# Minibinder variants against a diguanylate cyclase

The target was a diguanylate cyclase from Gammaproteobacteria, possibly a single domain of the protein. Its site consisted of a stretch of β-sheet with the adjoining loops and helices.

Target sequence: MVKKAKAAGEPLSVIALDIDHFKAVNDKHGHHVGDSVLVDTAVIFQQYSQDGDLVAQFGGEEFVTLLLCADHAEARSCAERIREGVDAGNGLDVRITVSIGVAEVNTAMESVENAFSRADKALYQAKALGRNHVCCSEAVAGGVSFT

Starting 74-residue minibinder: NPPPERQFRVNAASLKSPRTIELLKILAAAVVRMGFELYLWDPRAGREPVRLDAEEIASAPSVAEIRRIIREAQ

The predicted pose of the binder on its target:
């Protein structure tokens, strides 16, 4: 798939998403509400995904999407729509936000798991900037300001 | 932050097109390399996630074979 996308000139991107303060949701409302928040977030994430996007939950509260045919700009736009949709509260009984990291896969130079790692680092940066943010690896990976 | 679990739980709603089945193969290969586990999850169905054989999916020669592997896991 990565080889196929490269050969066809099709970009591939990774979005990593984490529910902000999910422990606090569990602490305040109990685990049954936290589980409902996870389900609702998965539904919202899938709703904002295009046909052909693969959405997965990773760990307890993190989600990952593989976006076929999405370059950096398209993936950032998708991530921002997801962030905005969650922030607006539509489809959610509990007010939450999400932090998001984005990385376009360098299909010539890296494995997809390296791209997951880059998206995860951008996600960490989004949390460090105050949460409820989208950060992109190219902006972060190209600069030393993060370190 | 504690390390996340070593599981990827693919949303079953994602797996409608051949393109996402091809992406599942890529994810499965990554899951194998990381030593993680792969599951199928339907958040609206209320059922427990179903384990997928990531090595079999990563090695599958076609979308049709991956769809067969998914069907047989359920």
């Amino acid at each position: 798939m990565v080889k196929k996308a490269k050969a066809a000139g099709e970009p591939l991107s990774v979005i990593a998403l984490d529910i902000d303060h999910f422990k606090a949701v569990n602490d305040k409302h109990g685990h049954h509400v936290g589980d409902s928040v996870l389900v609702d977030t998965a539904v919202i994430f899938q709703q904002y995904s295009q046909d052909g996007d693969l959405v997965a939950q990773f760990g307890g509260e993190e989600f990952v999407t593989l976006l076929l045919c999405a370059d950096h700009a398209e993936a950032r736009s998708c991530a921002e729509r997801i962030r905005e949709g969650v922030d607006a509260g539509n489809g959610l009984d509990v007010r939450i936000t999400v932090s998001i990291g984005v990385a376009e896969v360098n299909t010539a130079m890296e494995s997809v798991e390296n791209a997951f790692s880059r998206a995860d680092k951008a996600l960490y940066q989004a949390k460090a900037l105050g949460r409820n943010h989208v950060c992109c690896s190219e902006a972060v990976a190209g600069g030393v300001s993060f370190t | 932050n504690p390390p996340p679990e070593r599981q990827f739980r693919v949303n079953a709603a994602s797996l409608k097109s051949p393109r996402t089945i091809e992406l599942l193969k890529i994810l499965a290969a990554a899951v194998v390399r990381m030593g993680f586990e792969l599951y199928l999850w339907d958040p609206r169905a209320g059922r427990e996630p179903v384990r997928l054989d990531a090595e079999e999916i990563a090695s599958a020669p076609s979308v049709a074979e991956i769809r067969r592997i998914i069907r047989e896991a359920q």

All structures and binding outcomes here were computed, and none was measured. Each variant was built on and compared with the current lead, initially the starting design. Residues belong to the binder unless marked as the target's.

## The binder's first helix, first strand and loops

With E5L+R19A+I26P introduced, the predicted verdict for binding was a large impairment. In the helix, R19 had rested against target L68 and I26 against target V112, and both replacements only grazed those partners. Proline may also have distorted the helix. Loop position 5 stayed peripheral.

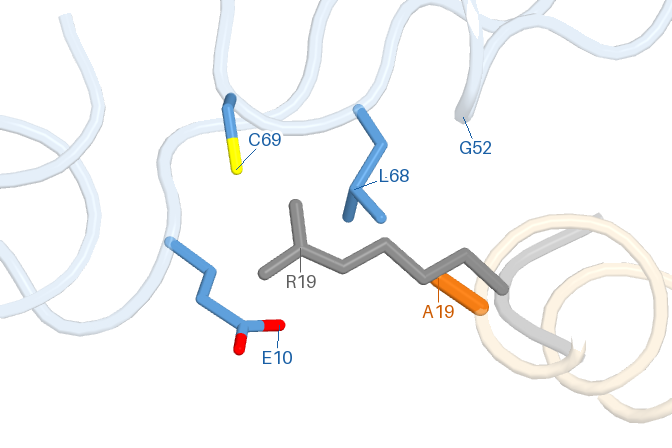
R19A near target G52, L68 and C69, with the old side chain gray, the new one orange and target residues blue. Throughout, dashed lines are the polar contacts of just the one model drawn; the text follows the consensus of the predictions, so the two can differ.

E22L+F36S+R44F was predicted to make the binder bind far worse. Loop residues F36 and R44 had touched target F58 and V43 respectively, while helix residue E22 had no lasting partner. The variant could not be placed reliably, so lost aromatic packing at position 36 was only one possible cause.

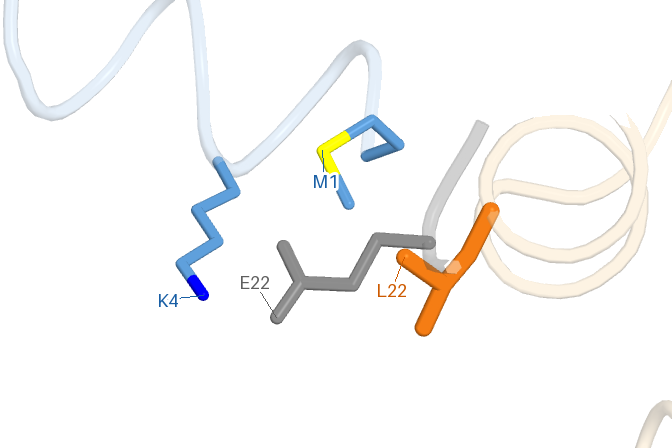
E22L near target M1 and K4, with the variant overlaid on the earlier design's pose.

Variant F8D+V10M+E22Y led to a large loss of predicted affinity. In the strand, F8 had sat against target F58 and F116, and V10 against target L54. No dependable binding arrangement emerged, although a charged aspartate would plausibly suit those aromatic rings poorly.

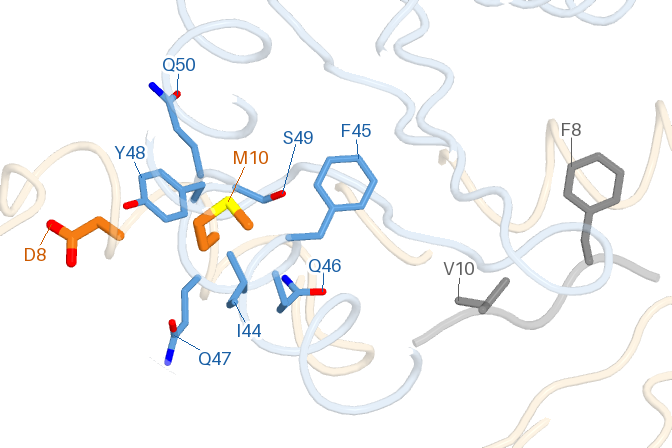
V10M and F8D overlaid on the earlier design's pose, with target residues I44 through Q50.

Judged against the current lead, R9Y+E22D+L27K conferred greatly diminished predicted binding. R9 had paired its backbone with target Q57, and helix residue L27 had lain against target L54 and F116. The variant's placement was uncertain, but burying a lysine on that nonpolar surface may have been costly.

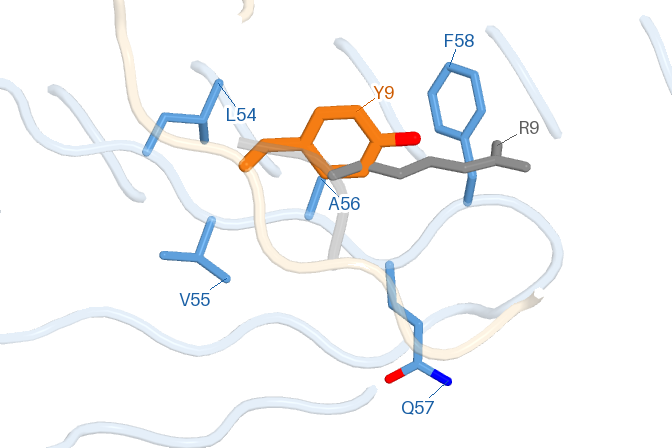
R9Y beside the target strand from L54 to F58.

## Around the target's D51–D53 loop and adjoining strand

S17N+T20V+E22R lowered predicted affinity. Loop residue N17 gained hydrogen bonds to target D51, and V20 kept the helix's packing against target G52 and L54. However, S14 lost its hydrogen bond to the target V55 backbone and its contact with target L54, which may have outweighed the gain.

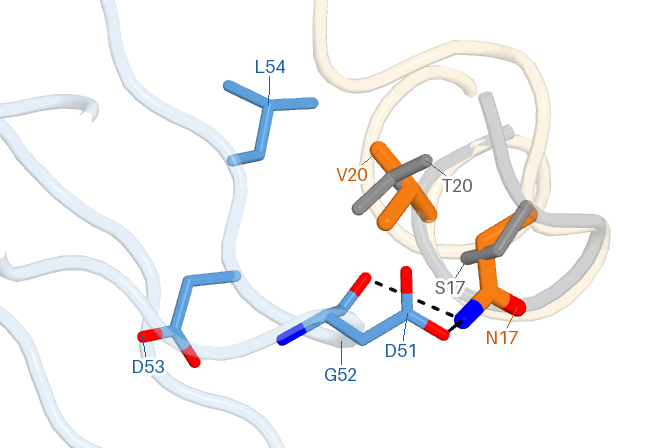
T20V and S17N with target D51, G52, D53 and L54.

For T20I+L23E+R33K, the computed verdict was severely impaired binding. Helix residue L23 had nestled against target L54, L66 and L68, whereas glutamate, an unlikely match for leucines, reached only the last. I20 lost touch with target L54, and K33 lacked arginine's salt bridge to target E113.

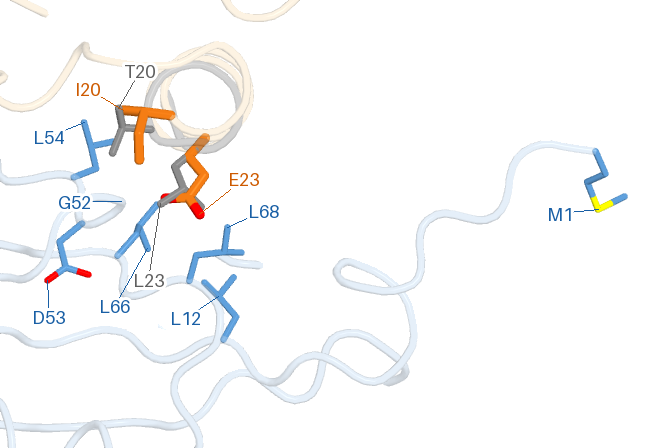
L23E and T20I with target G52, L54, L66 and L68.

V10I+S14N+S17N was predicted to make the binder bind better, and this variant became the current lead. I10 met target A56 where valine had met target L54. N14 kept a hydrogen bond to target Q46, N17 formed one with target D51, and T20 gained one to the target D53 backbone. Together these may have offset the bonds that positions 11 and 14 lost to target V55.

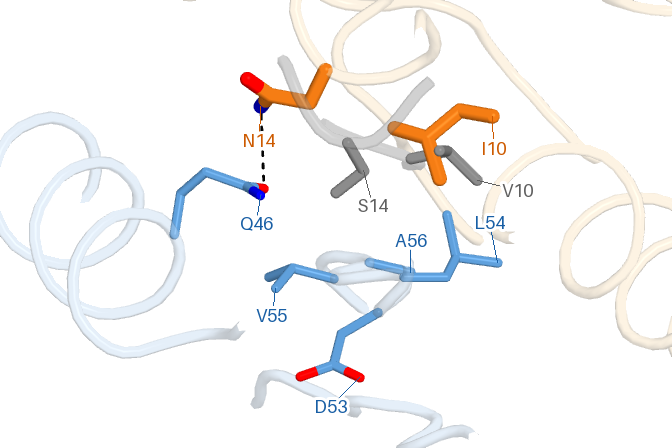
S14N and V10I with target Q46, L54, V55 and A56.

Variant Q7S+N14Q+E22R brought a gain in predicted affinity, and all three swaps were carried into the current lead. The longer Q14 traded the hydrogen bond to target Q46 for one to the target V55 backbone, while lying against both residues. I26 also reached target L12. S7 stayed marginal and R22 had no stable partner, which pointed to Q14 without isolating it.

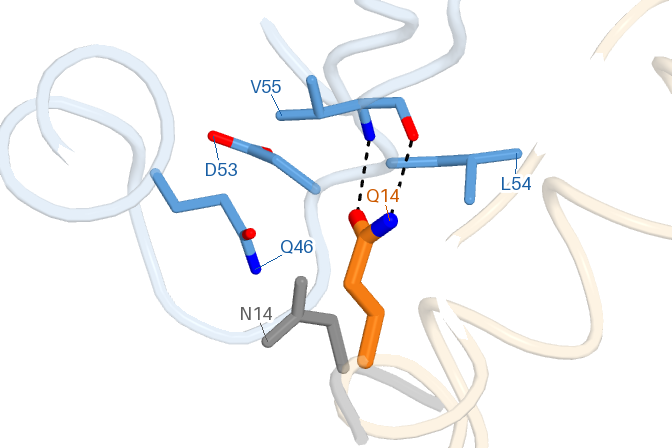
N14Q with target Q46, D53, L54 and V55.

Against the current lead, N11V+T20V+R33E conferred much weaker modelled binding. T20 had hydrogen-bonded to the backbone of target G52 and D53, and valine, lacking a hydroxyl, retained only the packing. E33 replaced the salt bridge to target E113 with a probably repulsive pairing of negative charges. V11 hardly met the target.

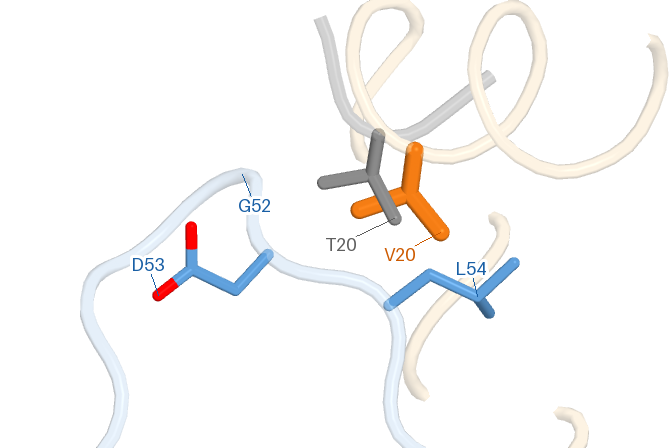
T20V with target G52, D53 and L54.

I10T+Q14W+R33K reduced computed affinity. T10 gained a hydrogen bond to the target V55 backbone but left target L54, while W14 reached target A42 but gave up its own bond to that backbone. K33 kept the salt bridge here, suggesting that the cost lay at position 10 or 14.

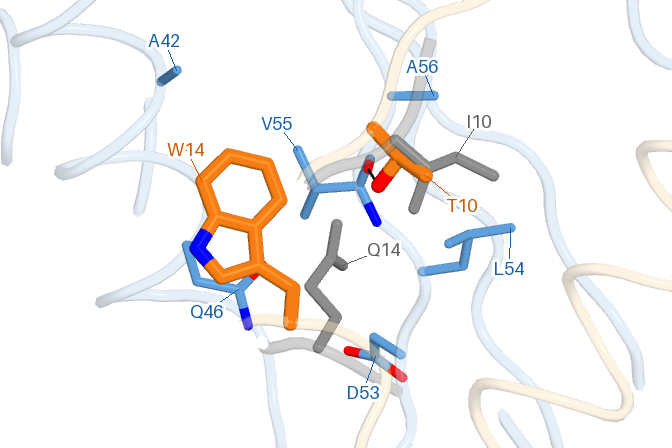
Q14W and I10T with target A42, Q46, L54, V55 and A56.

## Around target F58, E113 and F116

With P2A+E5R+F8L in place, the prediction was impaired binding. In the current lead, E5 made a backbone hydrogen bond with target G59, which R5 did not keep. L8 touched target A56 and F58 but not F116, perhaps lacking the ring's reach. Position 2 remained detached.

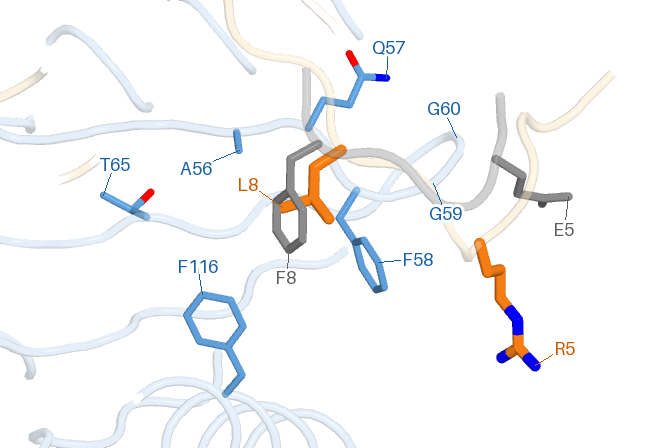
F8L and E5R with target A56, F58, G59 and F116.

P2F+M34P+R44K was expected to make the binder bind worse. Helix residue M34 had covered target E113 and F116, but the shorter proline lost the aromatic partner and may have strained the helix. K44 preserved the contact with target V39, and F2 merely brushed target D35.

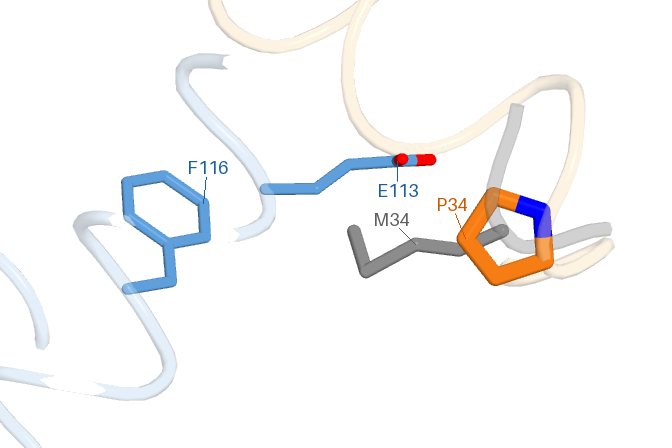
M34P with target E113 and F116.

Variant E5F+L24Y+A30G produced a steep loss of predicted affinity. F5 lost the backbone bond to target G59, although Y24 settled against target L54. A30 had only skimmed target V112, E113 and F116, so any cost of glycine may have come from loosening the binder's helix.

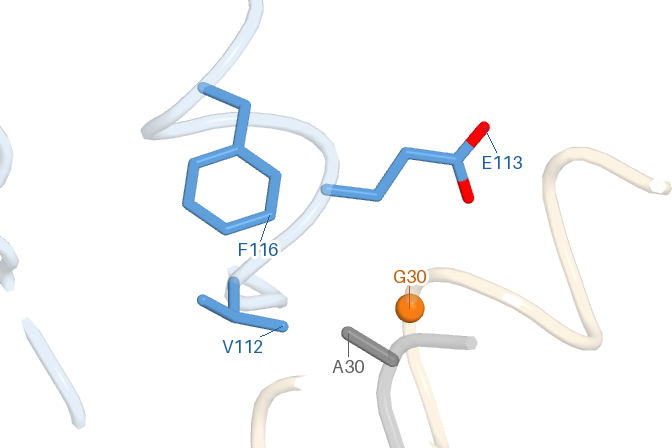
A30G with target V112, E113 and F116.

Relative to the current lead, R6L+F8L+R19H conferred diminished predicted binding. Leucine at position 8 again held target F58 and lost target F116, consistent with a preference for the larger ring. H19 lay against target L68 instead of G52, and loop position 6 stayed marginal.

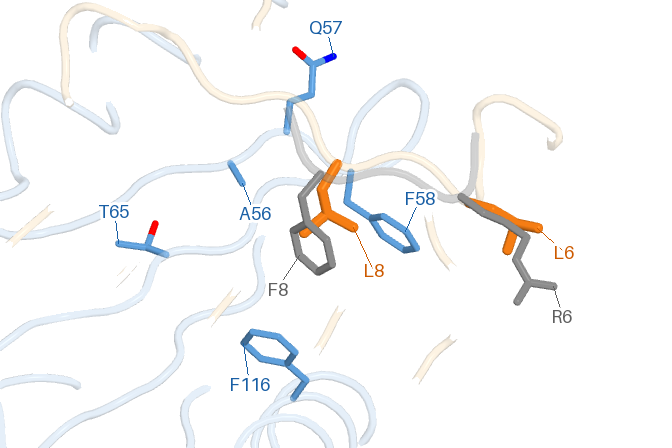
F8L and R6L with target Q57, F58 and F116.

## The target's sheet around L54

S7Q+I10V+Q14S sharply lowered predicted affinity. These swaps restored starting residues: V10 lost target A56, and S14 hydrogen-bonded to target Q46 without glutamine's packing there. Elsewhere, T20 lost its bond to target D53 and M34 left target F116. Since N11 regained backbone pairing with target V55, the contacts did not fully explain the size of the drop.

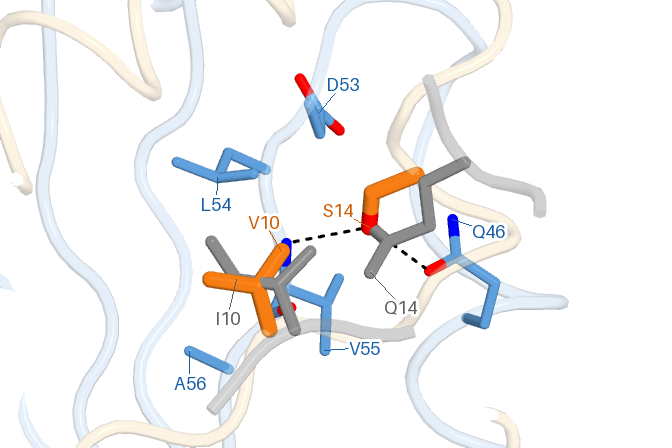
Q14S and I10V with target Q46, L54, V55 and A56.

For R6K+Q14S+L23F, the modelled verdict was a major impairment of binding. L23 had fitted among target D53, L54, L67 and C69, where phenylalanine may have been too bulky. No trustworthy complex emerged to test that idea, and Q14S could also have contributed.

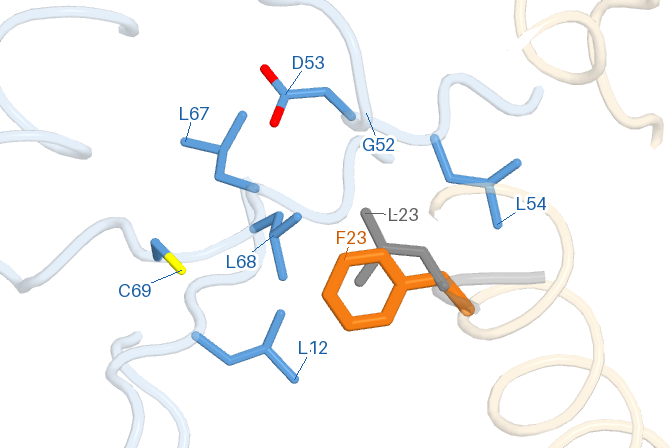
L23F with target D53, L54, L67 and C69.

P2N+E5G+L23Y was predicted to make the binder bind much worse. Y23 spread onto target L12, G52 and L68 and hydrogen-bonded to the target C69 backbone, so its contacts alone did not explain the result. G5 lost the backbone bond to target G59, and I26 left target L12. A looser loop or crowding by the ring may have been responsible.

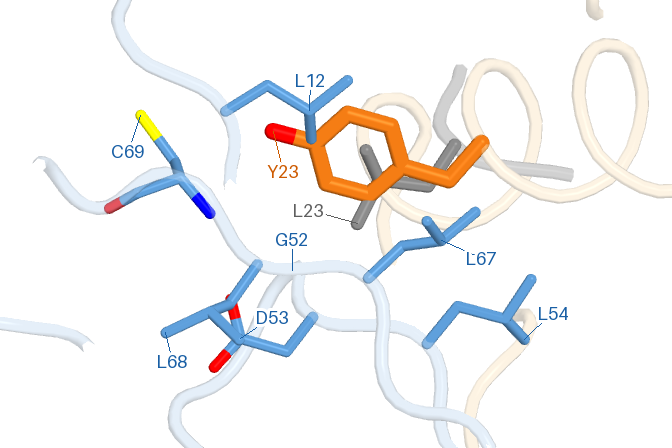
L23Y with target L12, G52, L54, L68 and C69.

## The whole interface

The best design carried Q7S+V10I+S14Q+S17N+E22R relative to the start, and its predicted binding was far better.

Final sequence: NPPPERSFRINAAQLKNPRTIRLLKILAAAVVRMGFELYLWDPRAGREPVRLDAEEIASAPSVAEIRRIIREAQ

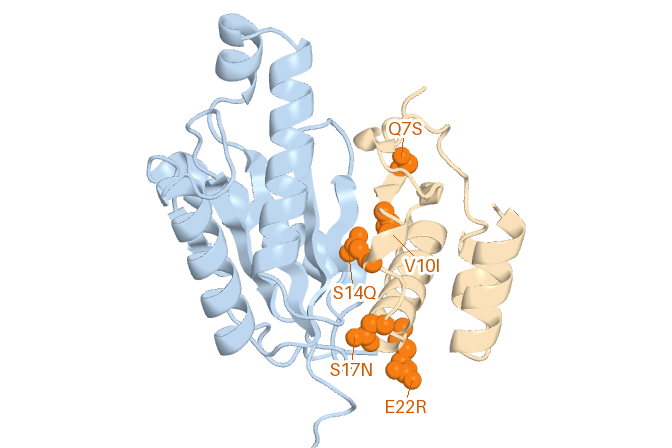
The final complex, with the target pale blue, the binder pale orange and side chains that differ from the start as orange spheres.

Because swaps always came in groups, preferences at single positions remained inferences. The predictions favored a nonpolar core: aromatic F8 against target F58 and F116, I10 across target L54 and A56, and L23, I26, L27 and M34 along the helix.

Around that core, they favored backbone pairing from positions 5 and 9 to target G59 and Q57, glutamine at 14 by target Q46 and V55, asparagine at 17 by target D51, threonine at 20 by target G52 and D53, and arginine at 33 opposite target E113. They disfavored variants with charges at 8, 23 or 27, leucine at 8, aromatic rings at 23, nonpolar residues at 20, an acid at 33, or proline or glycine in the first helix.